# Side-chain preferences at a thioesterase–minibinder interface

The target is a thioesterase from Rhodospirillales, possibly one domain of a larger protein. Its site spans helices bearing both nonpolar and charged side chains, a group of strands, and nearby loops.

Target sequence: MTMRDEMIETENRGAIGPVRPEWTDHYGHMNMAFYLVAFDMATDLLWPRLGLGPAFRAQGLGTFAAESWVAYQREVLEGMPLAASSEVLAHDAKRLLLRHRLFHAAEGWQSAECEFLFLCVDLEKRKVAAWPDAIQAAFAANQGGAPAKRLSLKRP

Starting 71-residue minibinder: QKYQELFLLAYINEREFRGEMSFEDQKDLARESGNEELEEMYEIMEEIIEEYGISFAQGLEVLQAYLRRNQ

The two are predicted to dock like this:
Amino acid sequence: MTMRDEMIETENRGAIGPVRPEWTDHYGHMNMAFYLVAFDMATDLLWPRLGLGPAFRAQGLGTFAAESWVAYQREVLEGMPLAASSEVLAHDAKRLLLRHRLFHAAEGWQSAECEFLFLCVDLEKRKVAAWPDAIQAAFAANQGGAPAKRLSLKRP
Amino acid sequence: QKYQELFLLAYINEREFRGEMSFEDQKDLARESGNEELEEMYEIMEEIIEEYGISFAQGLEVLQAYLRRNQ
């Protein structure tokens, strides 16, 4: 695991905001469990670019977070400004595998990264469904060349 | 076994579904994904909720409070 996620300046970053007091221990370090909350905020920023979120829900579709993996590189402290970048790693008819990276927004270093596996869900039928064609096109348009480090679309 | 991480996946999903998807439905989705640990977590949560009379939201709030207290 490299602590230098090289060439970070070439990625788009969205603001997450400062590390909140309720996210930290009494030494001021962000608790590991709240990194997933920060990454979920990064997902909220990503979803509109992919056609997901409220517009997707209006079509009767949703997403199910089925797996996660997080690597922690450098602790963040209460009040530090955070930013995130996101990329699509892979997708198929029913699945999306993505990566978020979490940064100190001012200093630029990476604090953590994650992978999430999401499934498309038909909210009325309560079942896994196929992504609409427009959504798959958006995934393809946003897919980078980097491989996943831990998760895969299908369990081995 | 990392129940804390599994609870946080369930938290993310509950935010997405806004309480409109039962634990049974979410367990079925977890099974379809092949994540047996998440499937088992939903099964255990459903049993605890039924036996002890707490809601899913109450369980998540207890987890959040626990995480804050153990900082």
């Amino acid at each position: 695991m490299t602590m230098r996620d090289e060439m970070i300046e070439t990625e788009n970053r969205g603001a997450i905001g400062p590390v909140r007091p309720e996210w930290t221990d009494h030494y001021g370090h962000m608790n590991m469990a709240f990194y997933l909350v920060a990454f979920d905020m990064a997902t909220d920023l990503l979803w509109p670019r992919l056609g997901l979120g409220p517009a997707f829900r209006a079509q009767g579709l949703g997403t199910f977070a089925a797996e996660s993996w997080v690597a922690y590189q450098r602790e963040v402290l209460e009040g530090m400004p955070l930013a995130a970048s996101s990329e699509v790693l892979a997708h198929d008819a029913k699945r999306l595998l993505l990566r978020h990276r979490l940064f100190h927004a001012a200093e630029g270093w990476q604090s953590a990264e994650c992978e999430f596996l999401f499934l498309c869900v038909d909210l009325e039928k309560r079942k896994v469904a196929a992504w609409p064609d427009a959504i798959q096109a958006a995934f393809a348009a946003n897919q980078g060349g980097a491989p996943a480090k831990r998760l895969s679309l299908k369990r081995p | 076994q990392k129940y804390q991480e599994l609870f946080l996946l369930a938290y993310i999903n509950e935010r997405e579904f806004r309480g409109e998807m039962s634990f049974e439905d979410q367990k079925d989705l977890a099974r379809e994904s092949g994540n047996e640990e998440l499937e088992e977590m939903y099964e255990i949560m459903e049993e605890i909720i039924e036996e002890y009379g707490i809601s899913f939201a109450q369980g998540l709030e207890v987890l959040q409070a626990y995480l804050r207290r153990n900082q």

All structures and outcomes are computed predictions, without experimental confirmation. Each step makes substitutions in the baseline, the best design so far, and is compared with it. Target residues are labelled as such, and all others belong to the binder.

## Helix 1 and the surroundings of target F64

In step 1, when Q4F enters the binder, predicted affinity holds. Q4, near the start of helix 1, has no stable partner, whereas phenylalanine reaches target A33. L67 loses its contact with that same alanine, which may offset the gain. The baseline stays.

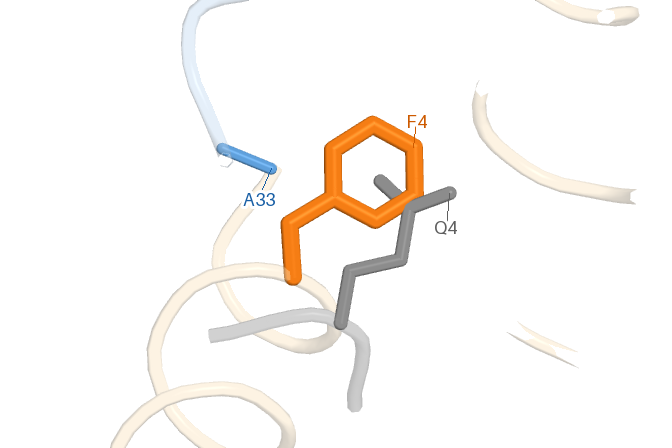
Q4F beside target A33, with the old side chain in gray, the new one in orange and the target in blue. Here and below, any dashes link polar atoms that lie close in one sampled model; the discussion ignores those that don't recur across predictions.

The step 2 variant, D25L+L38Y+L67A, is predicted to bind far less tightly and is dropped. L25 still touches target R126 but cannot form the aspartate's salt bridge. Y38 keeps the leucine's contacts with target F64 and A66, while A67 falls short of target A33. The lost charge pair is a plausible cost, but no substitution is isolated.

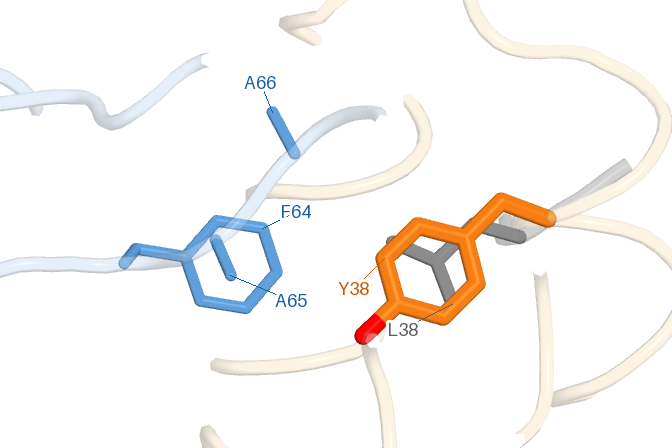
L38Y with target F64, A65 and A66.

In step 3, the A30V variant's modelled grip is looser than before, so alanine stays. Both residues lie against target F64 from helix 2, yet contacts shift as far away as helix 1. The branched valine may be too bulky here, nudging the binder into a different position.

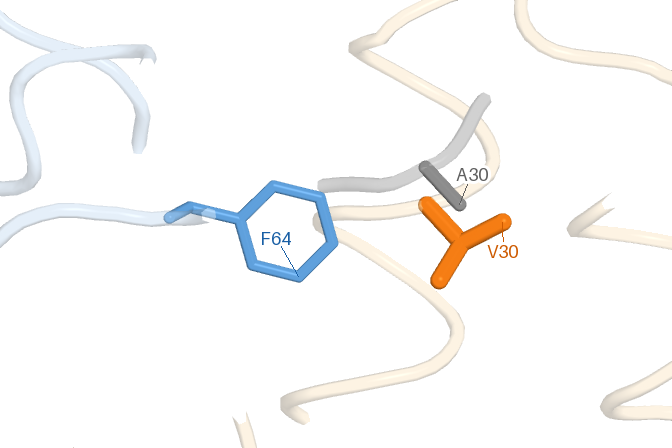
A30V beside target F64.

Step 4 assesses L9K, whose predicted binding is weaker than the baseline's. Leucine rests against target A65, E67 and F116. Lysine keeps only the first of these and adds a hydrogen bond to target S68, apparently a poor trade for nonpolar contact. L9 is retained.

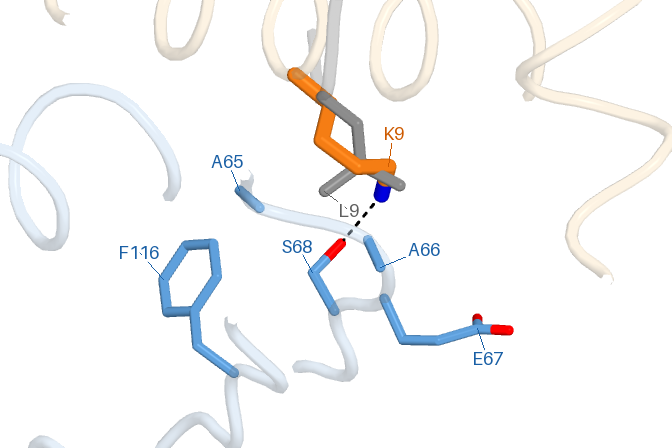
L9K with target A65, E67, S68 and F116.

Step 5, F17W+L38F+Q71Y, probably gives a worse binder by prediction and is set aside. Tryptophan gives up target F64 for target G62 and T63, while F38 keeps the leucine's partners. Y71 only grazes target N31, losing the glutamine's hydrogen bonds to the target backbone at E22, T24 and D25. Their separate effects are unknown.

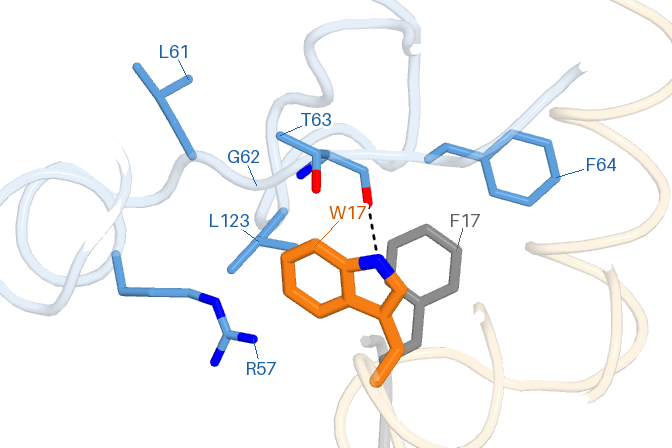
F17W with target G62, T63, F64 and L123.

Were the binder to take on L8A, as in step 6, the expected result would be improved binding. Leucine contacts target A33 and L36, whereas alanine keeps only the latter, and nearby E5 gains a hydrogen bond to target Y72. A smaller side chain may let helix 1 settle more comfortably against the target helix. L8A joins the baseline.

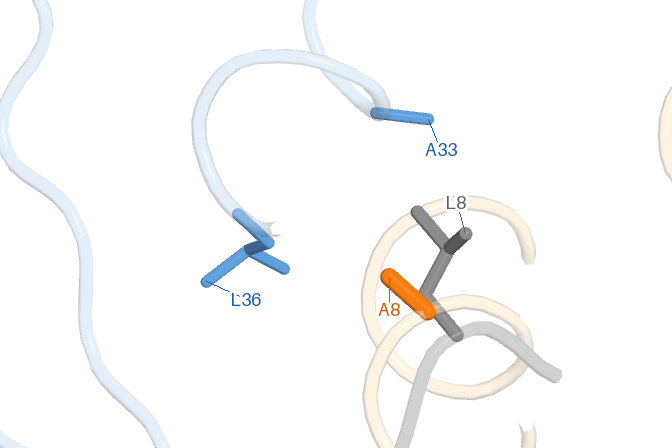
L8A beside target A33 and L36.

## The target strands and the acidic helix

When step 7 introduces L29I, computed affinity is about unchanged. Both isomers meet target F64, V121 and K127, suggesting that this largely nonpolar patch tolerates either branching pattern. Leucine stays.

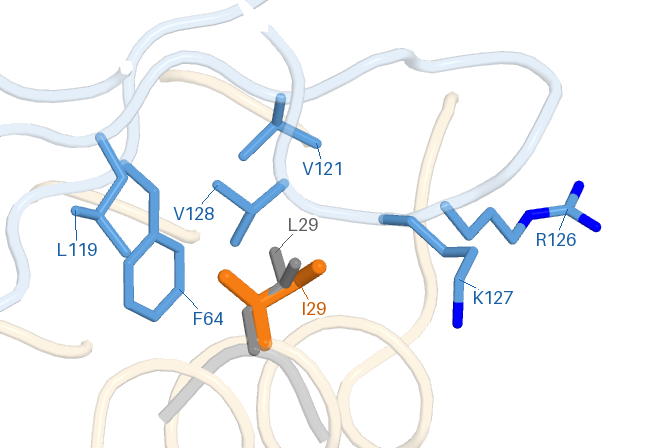
L29I with target F64, V121 and K127.

Taken as a whole, Q4F+E16R+M21L in step 8 is predicted to bind about as tightly as the baseline and is not adopted. R16 trades the glutamate's hydrogen bond to the target T63 backbone for salt bridges with target D40 and D44. L21 adds target L123 to the methionine's contact with target R126, and F4 only brushes target A33. R15 already pairs with both acids, which may limit the value of another arginine.

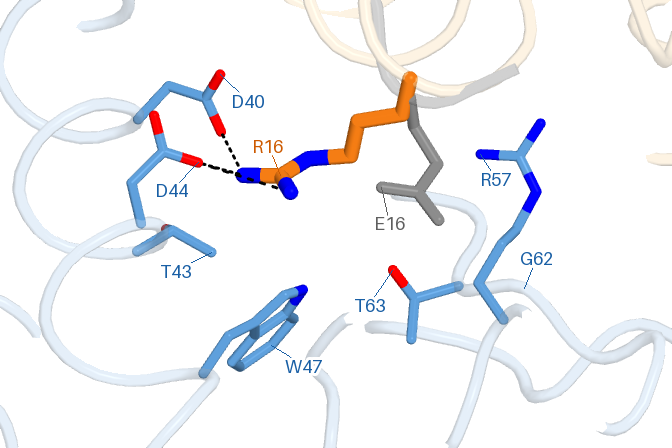
E16R with target D40, D44, R57 and T63.

The modelled grip of L9Y+Q26N+F56V, in step 9, is looser, so the baseline stands. Tyrosine hydrogen-bonds to target S68 but loses target F116, as lysine does. N26 engages target F64 more fully than glutamine, while V56 abandons the phenylalanine's contacts with target A33, F34 and V37. Either loss of nonpolar contact could contribute.

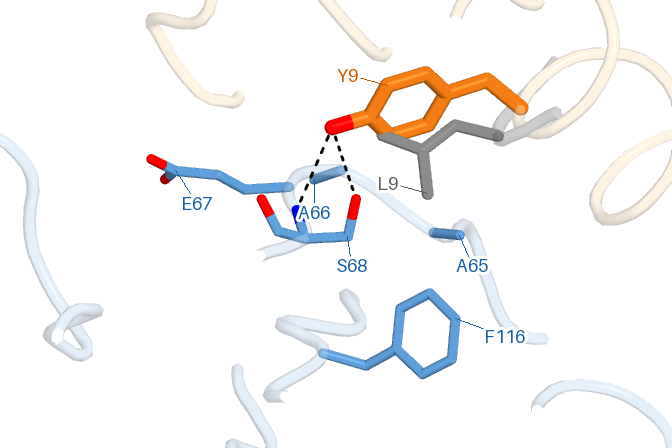
L9Y with target A65, E67, S68 and F116.

Step 10 examines I12V, and predicted binding is on par with the baseline. The shorter valine keeps target D40 but no longer reaches target F116. That contact seems dispensable from this position, perhaps because A8 and L9 gain others. I12 remains.

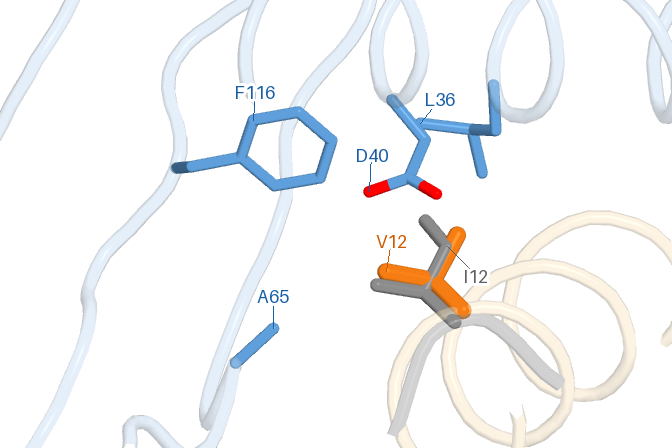
I12V with target L36, D40, A65 and F116.

For N13R, in step 11, the prediction is a far worse binder. Asparagine fits against target F64 and A65 and hydrogen-bonds to the latter's backbone. Arginine keeps such a bond but loses the close fit to that alanine, and both L9 and I12 leave target F116. The long side chain may push helix 1 away from the strands, and it is rejected.

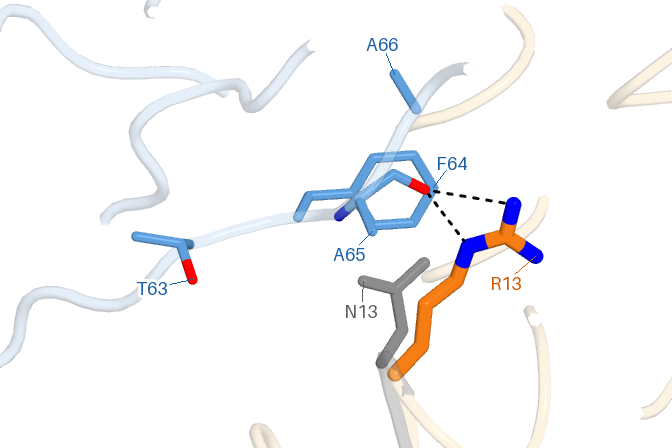
N13R with target T63, F64, A65 and A66.

Adopting Q26A, tested in step 12, would bring a predicted loss of binding, so glutamine stays. Both residues only skim target F64, and direct contacts do not explain the result. Elsewhere, A30 loses target F64 and E5 loses its bond to target Y72, which hints at an indirect effect.

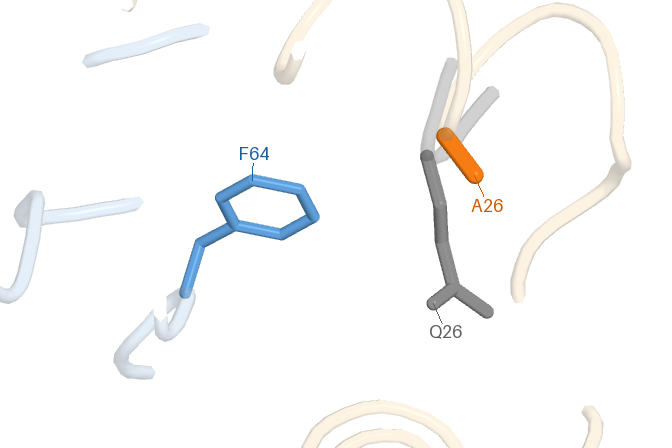
Q26A beside target F64.

When step 13 puts N13Y into the binder, predicted affinity falls sharply. The variant cannot be placed reliably on the target, so its contacts are unknown. A large ring may not fit where asparagine meets the target strand, in keeping with the arginine result. N13 is kept.

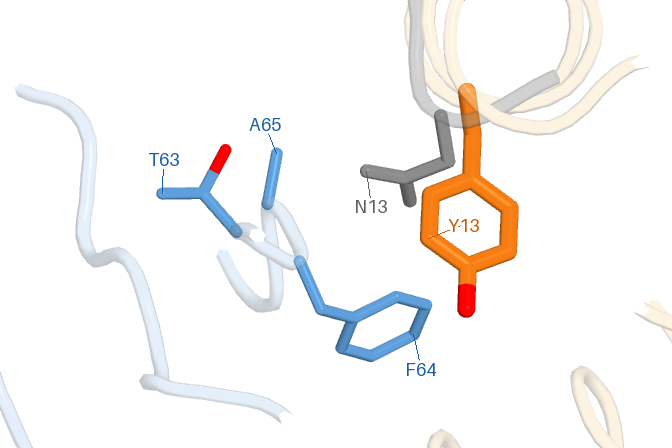
N13Y with target T63, F64 and A65.

The step 14 variant, Q1N+E16R+M21L, may well match the baseline in predicted binding and is not carried forward. N1 loses a faint contact with target M32. R16 again pairs with target D40 and D44, and L21 again adds target L123. As in step 8, extra salt bridges bring no evident net benefit.

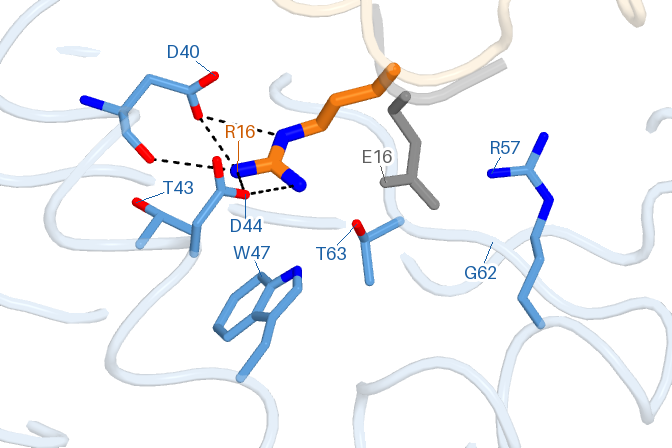
E16R among target D40, D44, W47 and R57.

## The loops and flanks of the interface

In step 15, the computed grip of N35E is looser than before. This loop asparagine hydrogen-bonds to the backbone of target A66. Glutamate forfeits that bond and gains a salt bridge with target R155, but also sits near target E67. The lost bond and charge repulsion probably outweigh the new pair, and N35 stays.

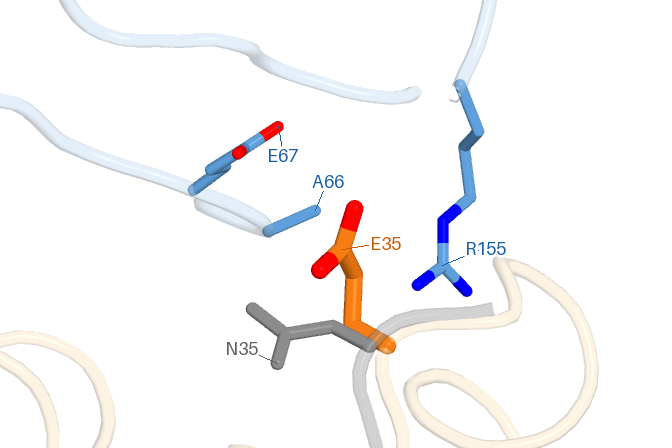
N35E with target A66, E67 and R155.

Step 16 turns to F17A, whose predicted binding is weaker. The ring lies against target F64 and L123, whereas alanine has only a marginal contact with target R57. Truncation likely leaves this hydrophobic surface poorly covered, so F17 remains.

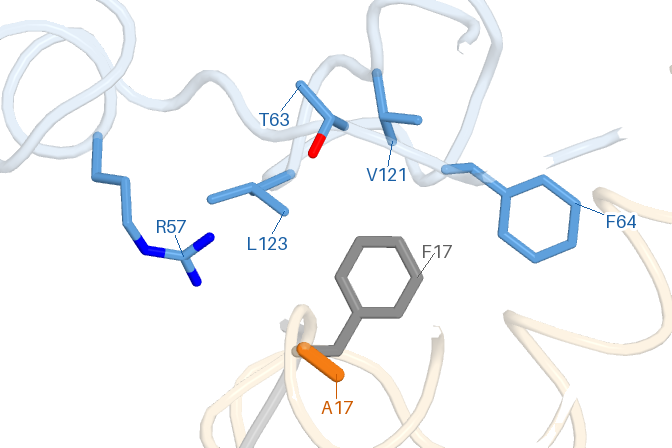
F17A with target R57, F64 and L123.

Step 17, Q4F+F7W+Q64L, probably yields a better binder by prediction. F4 turns the glutamine's light touches into close contact with target N31, M32 and A33. Positions 7 and 64 previously lack stable partners, but W7 now meets target A33 and F34, and L64 also reaches target F34. Covering this mostly nonpolar patch together may explain the gain. Q4F alone is neutral in the starting design, and no single substitution can be credited here. All three join the baseline.

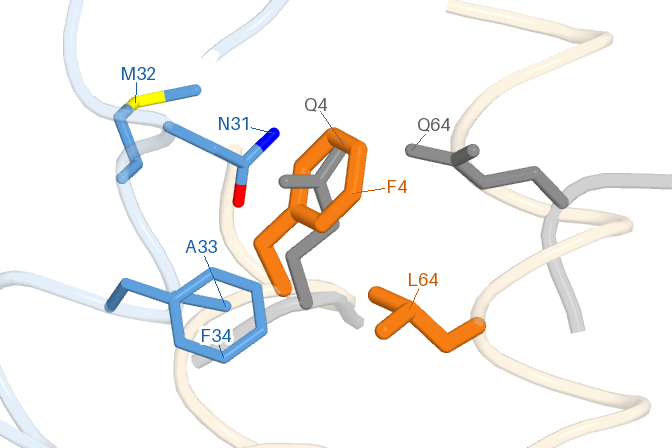
Q4F+Q64L with target N31, M32, A33 and F34.

Were the binder to accept F4H+N13I+R18E in step 18, the result would be a large predicted loss of binding. H4 keeps only target A33 of the phenylalanine's partners. I13 still contacts target F64 and A65, but its side chain cannot hydrogen-bond to the strand. Position 18 has no stable contact in either form. Earlier results make N13I a suspect, though it is not isolated, and the set is dropped.

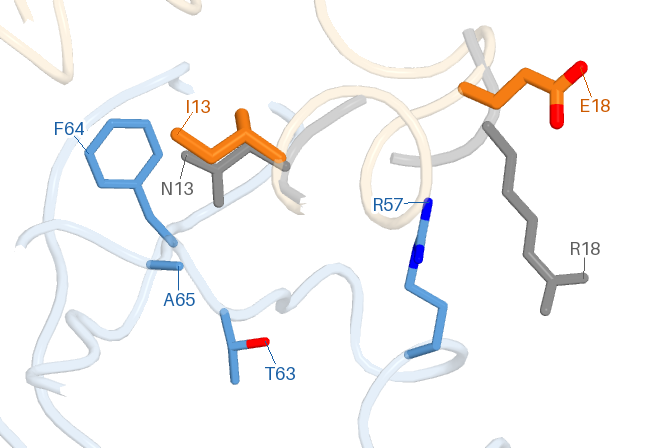
N13I+R18E with target R57, T63, F64 and A65.

When step 19 introduces E32L, computed affinity falls steeply, and glutamate is retained. E32 touches target V128, whereas leucine finds no lasting partner despite being hydrophobic. Hydrogen bonds from E5 to target Y72 and from R68 to the target E22 backbone also disappear. The local change hardly explains so large an effect, so a wider shift is possible.

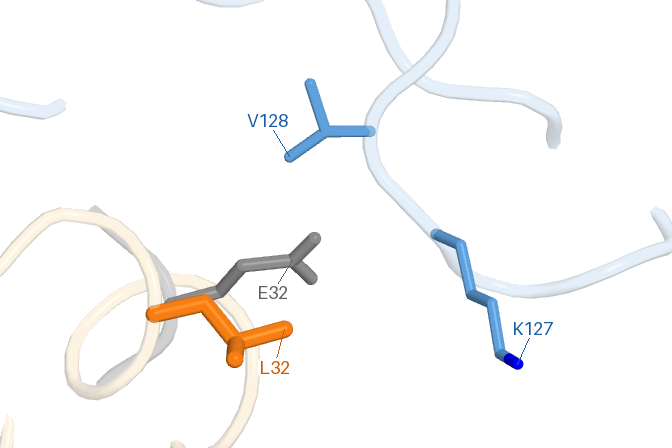
E32L beside target K127 and V128.

## The interface as a whole

The best design is L8A+Q4F+F7W+Q64L, which is predicted to bind far better than the start and has a confidently modelled interface.

Final sequence: QKYFELWALAYINEREFRGEMSFEDQKDLARESGNEELEEMYEIMEEIIEEYGISFAQGLEVLLAYLRRNQ

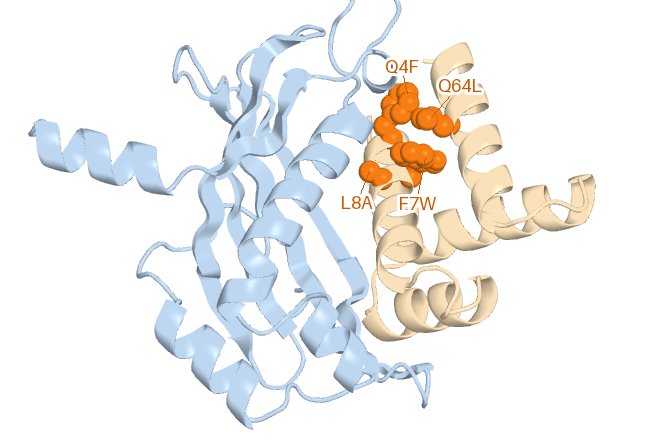
The final complex, with the target in pale blue, the binder in pale orange and side chains that differ from the start as orange spheres.

The predictions favor an interface carried mainly by helix 1. Against the target surface from N31 to L36, they prefer a small residue at position 8 and the combination of aromatic F4 and W7 with nonpolar L64. Along the strands, they favor leucine at position 9 reaching target F116, and a hydrophobic surround for target F64 made of F17, L38, a small A30 and either leucine or isoleucine at position 29.

Among polar residues, the predictions favor asparagines at positions 13 and 35, bonded to the target backbone at A65 and A66, along with retaining Q26 and E32. The best design also keeps salt bridges from R15 to target D40 and D44, from E20 to target R57, and from D25 to target R126. The predictions argue against extra bulk at positions 13 and 30, lysine at position 9, removal of the F17 ring, and a negative charge at position 35 beside target E67.